# Antibody Fv mutations at the interface with an Agarivorans lipocalin-domain protein

The target was a lipocalin/cytosolic fatty-acid binding domain-containing protein from Agarivorans.

Target sequence: MGVASSSATQLQCLGTEPFWGLDVEGGVIQYSDIDDNITMFELKEKLASINHTNRWIIQGADSKEGKITISLSKTEQCSDDMSDFAYEYDVTFAMGENAYSGCCNRIKN

Starting Fv, numbered sequentially along each chain: VH: QVQLVQSGAEVKKPGASVKVSCKAFGYNFTLSLIHWVRQAPGQGLEWVGWILPHIGVTNYAQKFQGRVTMTRDTSISTAYMELSRLRSDDTAVYYCARLNLKRKEFRIWGQGTMVTVSS VL: DIQMTQSPSSVSASVGDRVTIACRASESIGNVLNWYQQRPGKAPQLLIYAADNLDSGVPSRFSGSGSGTDFTLTINSLQPEDFATYYCQQFQKGKSTFGGGTKLEIK

Predicted starting complex, target first:
Amino acid sequence: MGVASSSATQLQCLGTEPFWGLDVEGGVIQYSDIDDNITMFELKEKLASINHTNRWIIQGADSKEGKITISLSKTEQCSDDMSDFAYEYDVTFAMGENAYSGCCNRIKN
Amino acid sequence: QVQLVQSGAEVKKPGASVKVSCKAFGYNFTLSLIHWVRQAPGQGLEWVGWILPHIGVTNYAQKFQGRVTMTRDTSISTAYMELSRLRSDDTAVYYCARLNLKRKEFRIWGQGTMVTVSS
Amino acid sequence: DIQMTQSPSSVSASVGDRVTIACRASESIGNVLNWYQQRPGKAPQLLIYAADNLDSGVPSRFSGSGSGTDFTLTINSLQPEDFATYYCQQFQKGKSTFGGGTKLEIK
């Protein structure tokens, strides 16, 4: 069953106003805020949309029942509002009492 | 201590390229913009562009579009600015500076790199 | 692009004087305007951010004011170490612009 492996691929996400980072690599989801505070989640599921081939839900949990739910859409036109760069993905995620939105790209190591 | 340390002075001929490095210490390199600002002798400050080290996204001043390339190596917390097809009016001190995205200011500056372009 | 016009280009003044430097933006930038001091051979140093907030460690004789398009840096009771060049700077929509600078010289 080799269809589940995508080695060395990292999803890197960001948002602006406020600035945040979100990295998904291997089994780890890492959230960072502008003050360098880090929150880590173990990746639990990555679900493809039944209806479309360009949408996913990614779910993670930490050791204290904290959860993160990430909605990812491949649009190839996400804007960070600071540059002319067109990001591959639009992202929205919920964590704690907040919702966040921004852009992502896949990065290879 | 938070600081940016730049590579040493360069002397180049017209038409050449120069690549200046900027190594970051004491903060999370990936989550702050690194700006490049130059200053010709006796002149004011001129913004060249920025890179976001996290993803490597860049934004360049229109004047430098097509001649400047900004890159980074996150494994060594280093940003780079390469300027090609150099002219004598590119002679300047080139600074890197960290932009604080919350306050949108440059508190942390590198020491500057003198690039001299002469025939 | 937003242009920043700084005036005067130079000022002669004595220790103890009050000096005012102006910066004008070509369109409204709200309060996103910063002031820097630069001594010869040195990198610029932040003085004031968001128009009127003194950076940590900056003497209280420095003050900033303004919003929209018109901004002012004021130095009360000049000290010998204040003789330098001053720049305003804005950052809007991912682009930065500096004023042309004001050189403050000993009279």
């Amino acid at each position: 069953m080799g269809v589940a492996s995508s080695s060395a691929t990292q999803l890197q996400c960001l948002g602006t106003e406020p600035f945040w980072g979100l990295d998904v690599e291997g089994g780890v989801i890492q959230y960072s805020d502008i003050d360098d505070n880090i929150t880590m989640f173990e990746l639990k599921e990555k679900l493809a949309s039944i209806n479309h081939t360009n949408r996913w839900i990614i779910q993670g949990a930490d050791s204290k029942e904290g959860k993160i739910t990430i909605s990812l859409s491949k649009t190839e036109q996400c804007s960070d509002d600071m540059s002319d760069f067109a990001y591959e993905y639009d992202v929205t995620f919920a964590m704690g009492e907040n919702a966040y939105s921004g852009c992502c790209n896949r990065i290879k190591n | 201590q938070v600081q940016l340390v730049q590579s040493g002075a360069e002397v180049k001929k017209p038409g050449a390229s120069v690549k200046v490095s900027c190594k970051a210490f004491g903060y999370n390199f990936t989550l702050s913009l690194i700006h490049w600002v130059r200053q010709a002798p006796g002149q004011g400050l001129e913004w060249v562009g920025w890179i976001l080290p996290h993803i490597g996204v860049t934004n360049y001043a229109q004047k430098f579009q097509g001649r400047v390339t900004m890159t980074r190596d996150t494994s060594i917390s280093t940003a780079y600015m390469e300027l090609s097809r150099l002219r004598s009016d590119d002679t300047a001190v080139y600074y890197c500076a960290r932009l604080n995205l919350k306050r949108k200011e440059f508190r942390i500056w590198g020491q500057g790199t003198m690039v001299t372009v002469s025939s | 692009d937003i242009q920043m016009t700084q005036s005067p280009s130079s000022v002669s003044a004595s220790v103890g004087d009050r000096v005012t430097i102006a910066c004008r933006a070509s369109e409204s930038i709200g309060n996103v305007l910063n002031w820097y001091q630069q001594r010869p051979g040195k990198a610029p140093q932040l003085l004031i951010y968001a128009a009127d907030n003194l950076d940590s460690g900056v003497p209280s004789r420095f003050s900033g004011s303004g919003s929209g398009t018109d901004f002012t840096l004021t130095i009360n009771s000049l000290q010998p170490e204040d003789f330098a060049t001053y720049y305003c700077q804005q950052f809007q929509k991912g682009k930065s612009t500096f004023g042309g600078g004001t050189k403050l010289e000993i009279k």

All structures and outcomes were computed, not measured, with changes in binding reflecting how a predictive model rated each mutant's interface.

## Heavy-chain L52→M + H54→R

Predicted affinity increased with L52→M + H54→R, and this mutant became the baseline. Heavy-chain H54 had touched target Q12 and hydrogen-bonded to D23. Arginine formed a salt bridge with target D23, lay against G21 and hydrogen-bonded to the C13 backbone, suggesting that a long cationic side chain suited these strands. Heavy-chain M52 retained the leucine's contact with target L14 but lost F19. The contributions of the two mutations were not separated.

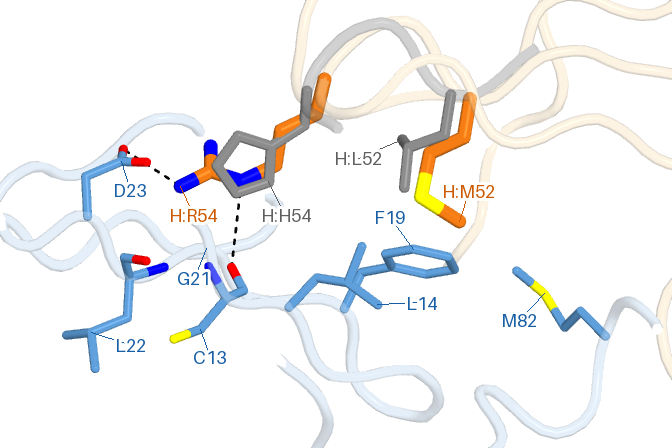
Heavy-chain H54→R + L52→M near target C13, L14, F19 and D23, with old side chains gray, new ones orange and target residues blue. Throughout, dashed lines are the polar contacts of just the one model drawn; the description keeps to bonds found in a majority of the models.

## Heavy-chain L31→M + I55→M

The modelled interface improved greatly, and both methionines were carried forward. Heavy-chain residue 31 exchanged the polar target residues S32 and D36 for F19, whose aromatic ring was plausibly a better partner for a nonpolar side chain. Heavy-chain M55 met target Q12, L14 and Y87, as isoleucine had. Its flexibility may have eased the fit, but neither mutation was tested alone.

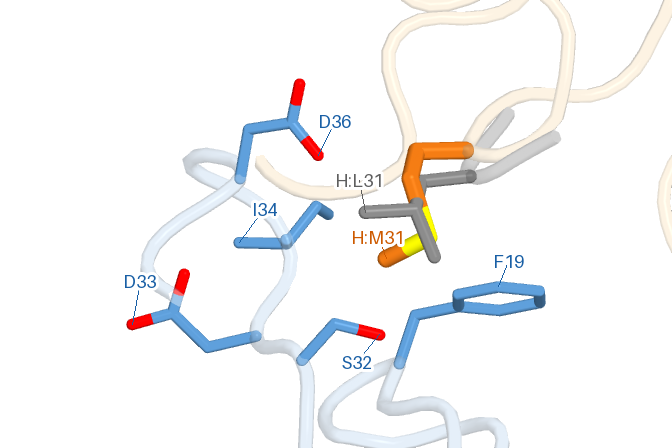
Heavy-chain L31→M with target F19, S32 and D36.

## Heavy-chain N28→S + M31→L + R54→H + M55→F

This mutant scored far below the baseline and was discarded. Heavy-chain H54 rested against target Q12 and L14, lacking arginine's D23 salt bridge and its hydrogen bonds to the C13 and L22 backbone. Heavy-chain S28 bonded to target D36 through its own backbone, and heavy-chain L31 still met target F19. Heavy-chain F55 additionally reached target N105 and I107, which apparently did not offset the lost polar interactions, including the salt bridge between heavy-chain K102 and target D35.

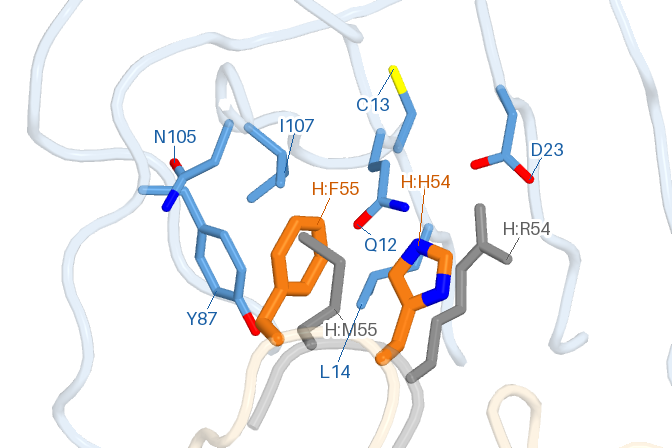
Heavy-chain M55→F + R54→H with target Q12, L14, D23, Y87, N105 and I107.

## Heavy-chain R54→K + K104→R + light-chain F91→L + K93→H

Computed binding went down, so the baseline was retained. Heavy-chain K54 and R104 preserved the salt bridges to target D23 and E17, respectively, but lysine did not reproduce arginine's hydrogen bonds to the target backbone. Charge alone therefore seemed insufficient at heavy-chain position 54. Light-chain L91 also lost the phenylalanine's packing against target M82, while light-chain residue 93 remained peripheral.

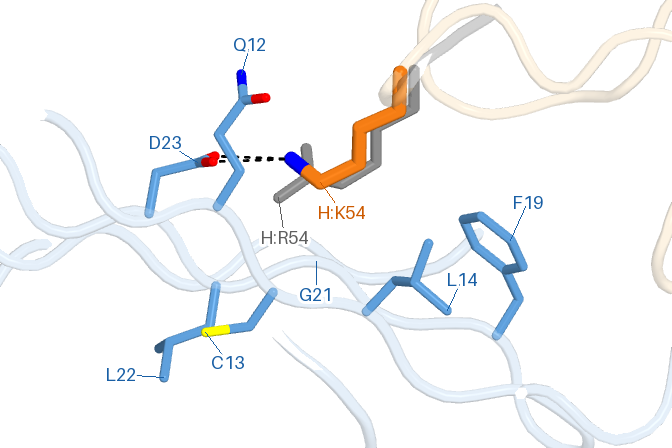
Heavy-chain R54→K beside target C13, G21, L22 and D23.

## Heavy-chain T30→S + R54→A + N59→S + light-chain G94→E

These mutations were predicted to be strongly deleterious and were not kept. The complex could not be modelled reliably, leaving the new contacts unknown. Alanine removed the heavy-chain group that had engaged target C13, L22 and D23, and serine shortened heavy-chain N59, which had hydrogen-bonded to the target M82 backbone. Heavy-chain T30 and light-chain G94 had only grazed the target.

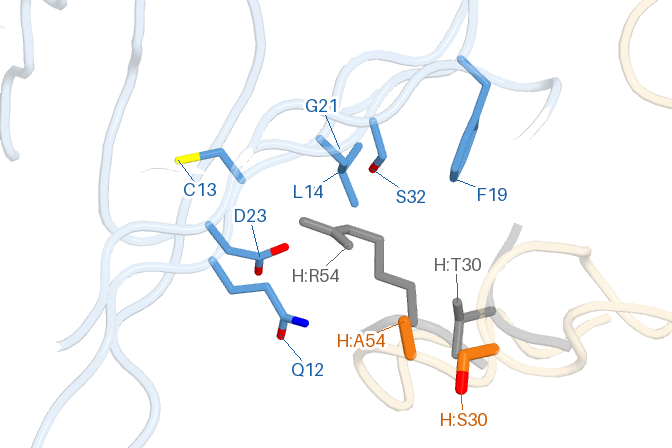
Heavy-chain R54→A + T30→S, superimposed on the baseline pose, near target C13, F19, D23 and S32.

## Heavy-chain R54→N + V57→L

With R54→N + V57→L, predicted affinity decreased sharply, and the baseline stood. No dependable binding orientation emerged. Asparagine, being short and neutral, could not have replaced the salt bridge to target D23. Leucine may also have fitted poorly where heavy-chain V57 had nestled against target F85 and Y87.

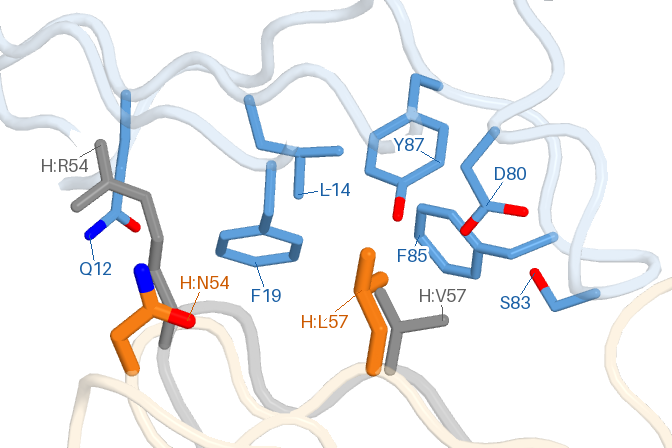
Heavy-chain R54→N + V57→L, overlaid on the baseline pose, near target Q12, L14, F85 and Y87.

## Heavy-chain R54→L + V57→A + light-chain F91→Y + G94→A

The modelled interface deteriorated severely, and the mutant was dropped. Its placement on the target was uncertain. Leucine offered neither the charge nor the hydrogen-bond donors of heavy-chain R54, and heavy-chain A57 had less surface to present to target F85 and Y87. The light-chain mutations added a hydroxyl and a methyl at positions formerly near target M82, with unknown effect.

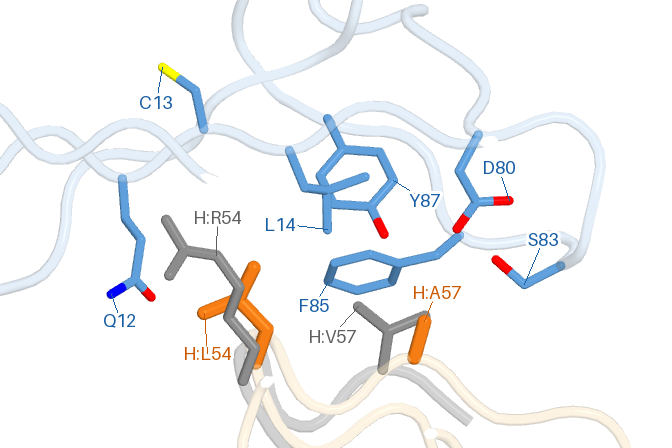
Heavy-chain R54→L + V57→A with target Q12, L14, F85 and Y87.

## Heavy-chain L33→I + M52→D + R54→K + K104→G

Computed binding went down steeply, leaving the baseline unchanged. Without a trustworthy model of the complex, only the former contacts offered clues. Heavy-chain D52 introduced a charge where methionine had met the nonpolar target L14, and heavy-chain G104 removed the partner of target E17. The more conservative mutations altered heavy-chain L33, which had touched target M82, and the extensively bonded heavy-chain R54.

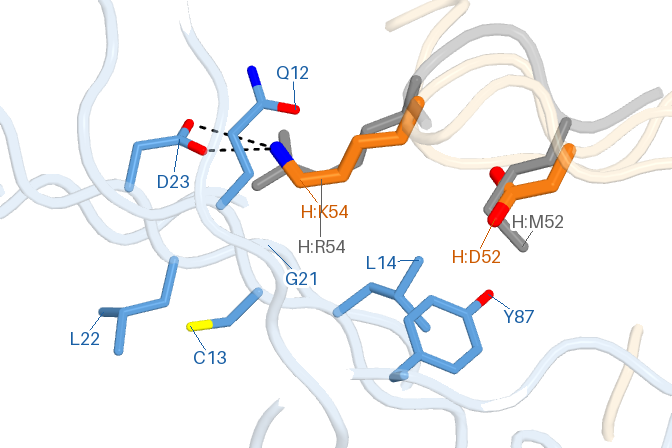
Heavy-chain R54→K + M52→D near target C13, L14, D23 and Y87.

## Heavy-chain N28→W + N59→P

The N28→W + N59→P mutant scored far below the baseline and was set aside. Heavy-chain W28 and P59 still touched target D36 and S83, respectively, but the asparagines' hydrogen bonds to target D36 and the M82 backbone disappeared. Packing alone appeared to be a poor substitute, and proline may also have strained the antibody backbone.

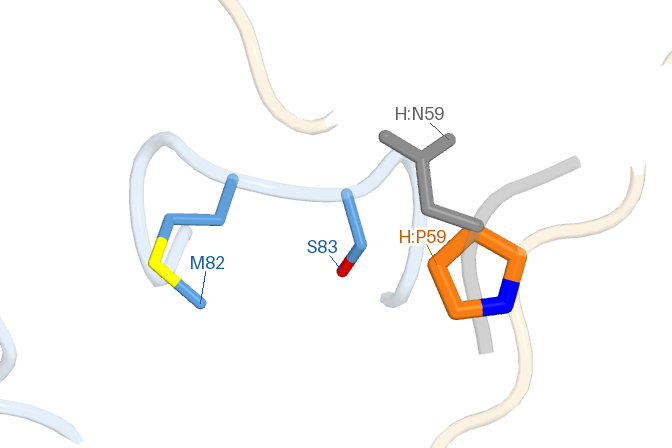
Heavy-chain N59→P beside target M82 and S83.

## Heavy-chain N28→T + M31→D + M52→L + M55→F

A large decrease in predicted affinity followed, and none of these mutations was retained. Heavy-chain T28 lost target D36, heavy-chain D31 lost target F19, and heavy-chain L52 only brushed target L14 and Y87. Heavy-chain F55 again extended to target N105 and I107. Although unmutated, heavy-chain R54 lost its contacts with target C13, G21 and L22, possibly because its bulkier neighbour displaced it.

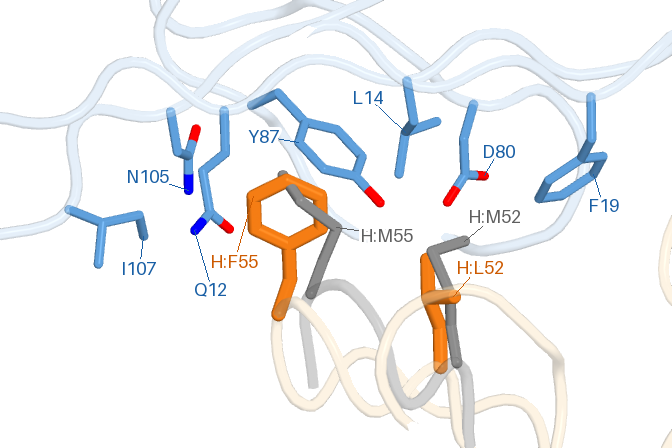
Heavy-chain M55→F + M52→L with target L14, Y87, N105 and I107.

## Heavy-chain N28→G + R54→Q + light-chain F91→L + G94→H

This combination was predicted to be highly deleterious and did not replace the baseline. The modelled complex was too uncertain to assign contacts. Glutamine lacked the charge with which heavy-chain R54 had paired with target D23. The mutant also gave up the heavy-chain amide facing target D36 and the light-chain ring facing target M82, so several losses may have combined.

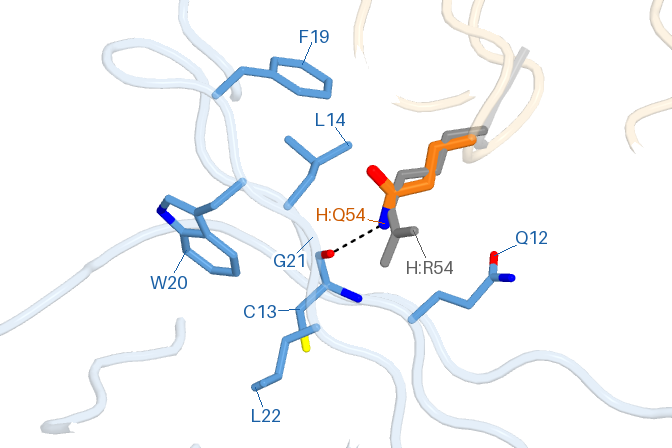
Heavy-chain R54→Q near target Q12, C13, G21 and L22.

## Heavy-chain L99→F + L101→F + F106→L + light-chain F91→W

Computed binding went up, making this mutant the baseline. Heavy-chain F101 kept the leucine's contacts with target F19 and I34 and also reached M82, which light-chain W91 contacted as phenylalanine had. The larger aromatic side chains may have covered this hydrophobic patch more fully. Heavy-chain residues 99 and 106 had no persistent target contact before or after, although indirect effects on CDR-H3 could not be excluded.

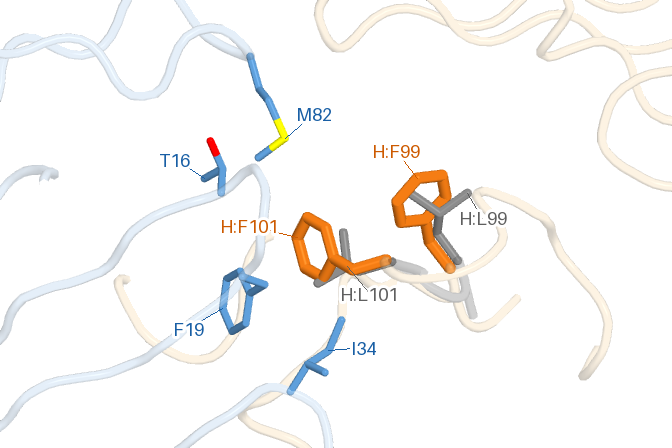
Heavy-chain L101→F + L99→F with target T16, F19, I34 and M82.

## Heavy-chain R54→H + F101→L

Restoring these two starting residues made the modelled interface deteriorate markedly, and the baseline was kept. Heavy-chain H54 offered a hydrogen bond to target D23 in place of the salt bridge and backbone bonds. Heavy-chain L101 held target F19 but lost I34 and M82. Both losses probably mattered, and a regained contact between heavy-chain M52 and target F19 did not compensate.

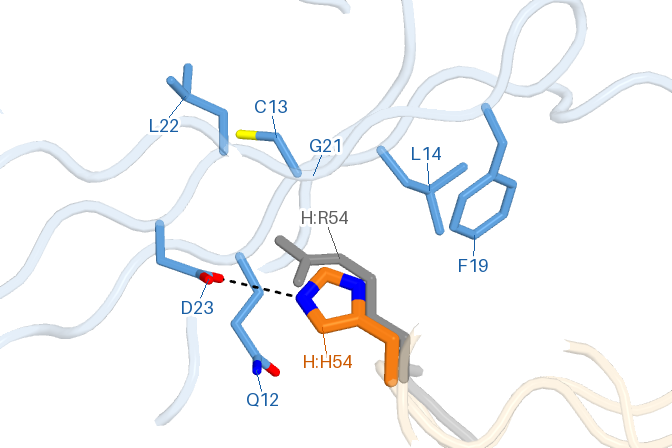
Heavy-chain R54→H beside target C13, G21, L22 and D23.

## Heavy-chain F101→Y + light-chain W91→Y

The double tyrosine mutant scored far below the baseline and was not adopted. Heavy-chain Y101 preserved the contacts with target F19, I34 and M82, whereas light-chain Y91 only skimmed target M82, against which tryptophan had packed. That loosening, or the cost of placing hydroxyls in nonpolar surroundings, may have contributed, but the contacts did not fully explain so large a drop.

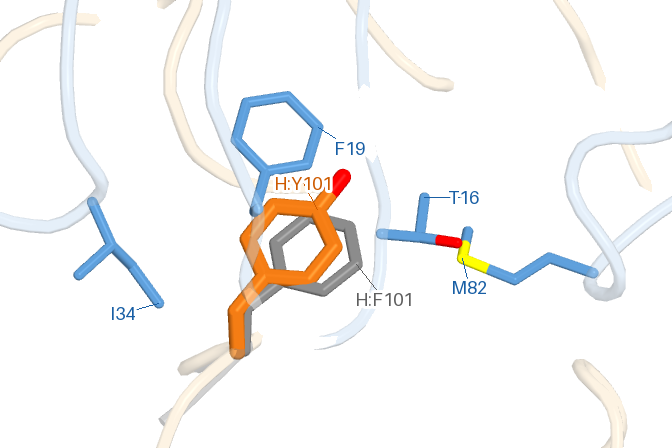
Heavy-chain F101→Y with target T16, F19, I34 and M82.

## Heavy-chain N28→G + M31→V + M52→I + K102→I

Predicted affinity decreased greatly, and these mutations were rejected. Heavy-chain G28 lost the hydrogen bond to target D36, and heavy-chain I102 kept target I34 but forfeited the D35 salt bridge. Heavy-chain V31 still met target F19, while heavy-chain I52 scarcely reached target L14 and heavy-chain F101 parted from target I34. Polar pairing and hydrophobic packing thus both seemed to suffer.

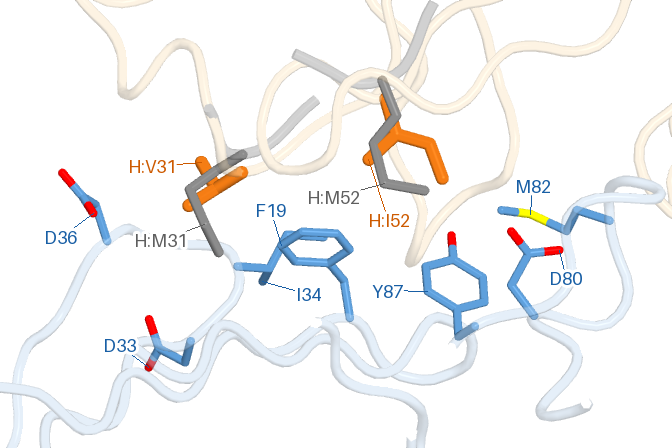
Heavy-chain M31→V + M52→I near target F19, D36, M82 and Y87.

## The final design and what the predictions favored

The best design combined heavy-chain L31→M + L52→M + H54→R + I55→M + L99→F + L101→F + F106→L with light-chain F91→W. It scored far above the starting Fv, and its interface was modelled with confidence.

Final Fv: VH: QVQLVQSGAEVKKPGASVKVSCKAFGYNFTMSLIHWVRQAPGQGLEWVGWIMPRMGVTNYAQKFQGRVTMTRDTSISTAYMELSRLRSDDTAVYYCARFNFKRKELRIWGQGTMVTVSS VL: DIQMTQSPSSVSASVGDRVTIACRASESIGNVLNWYQQRPGKAPQLLIYAADNLDSGVPSRFSGSGSGTDFTLTINSLQPEDFATYYCQQWQKGKSTFGGGTKLEIK

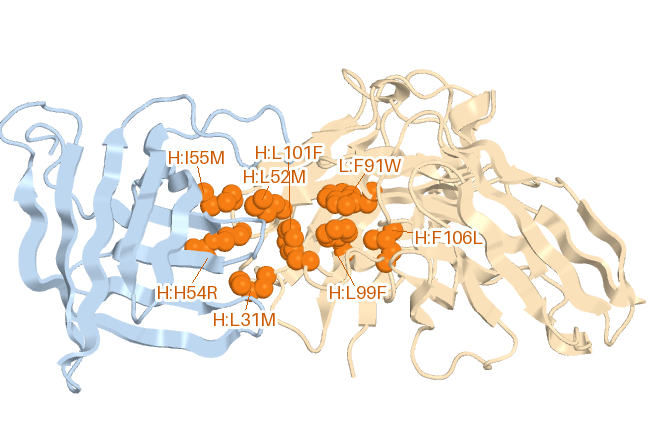
The final complex, with the target pale blue, the Fv pale orange and side chains differing from the start as orange spheres.

The predictions favored arginine at heavy-chain position 54, where it engaged both target D23 and the nearby strand backbone. Every mutant replacing it scored lower, although each carried other mutations. Further polar pairings joined heavy-chain K102, K104, N28 and N59 to target D35, E17, D36 and the M82 backbone, respectively.

The target's nonpolar surface was best matched by flexible or aromatic side chains. Heavy-chain M31, M52 and M55 together covered target F19, L14 and Y87, and heavy-chain V57 met target F85 and Y87. Heavy-chain F101 spanned target F19, I34 and M82, the last also contacted by heavy-chain W50 and light-chain W91.

As far as combined mutations could show, the predictions disfavored removing the cationic or amide partners, placing aspartate against the hydrophobic surface, enlarging heavy-chain M55 to phenylalanine, and converting both heavy-chain F101 and light-chain W91 to tyrosine.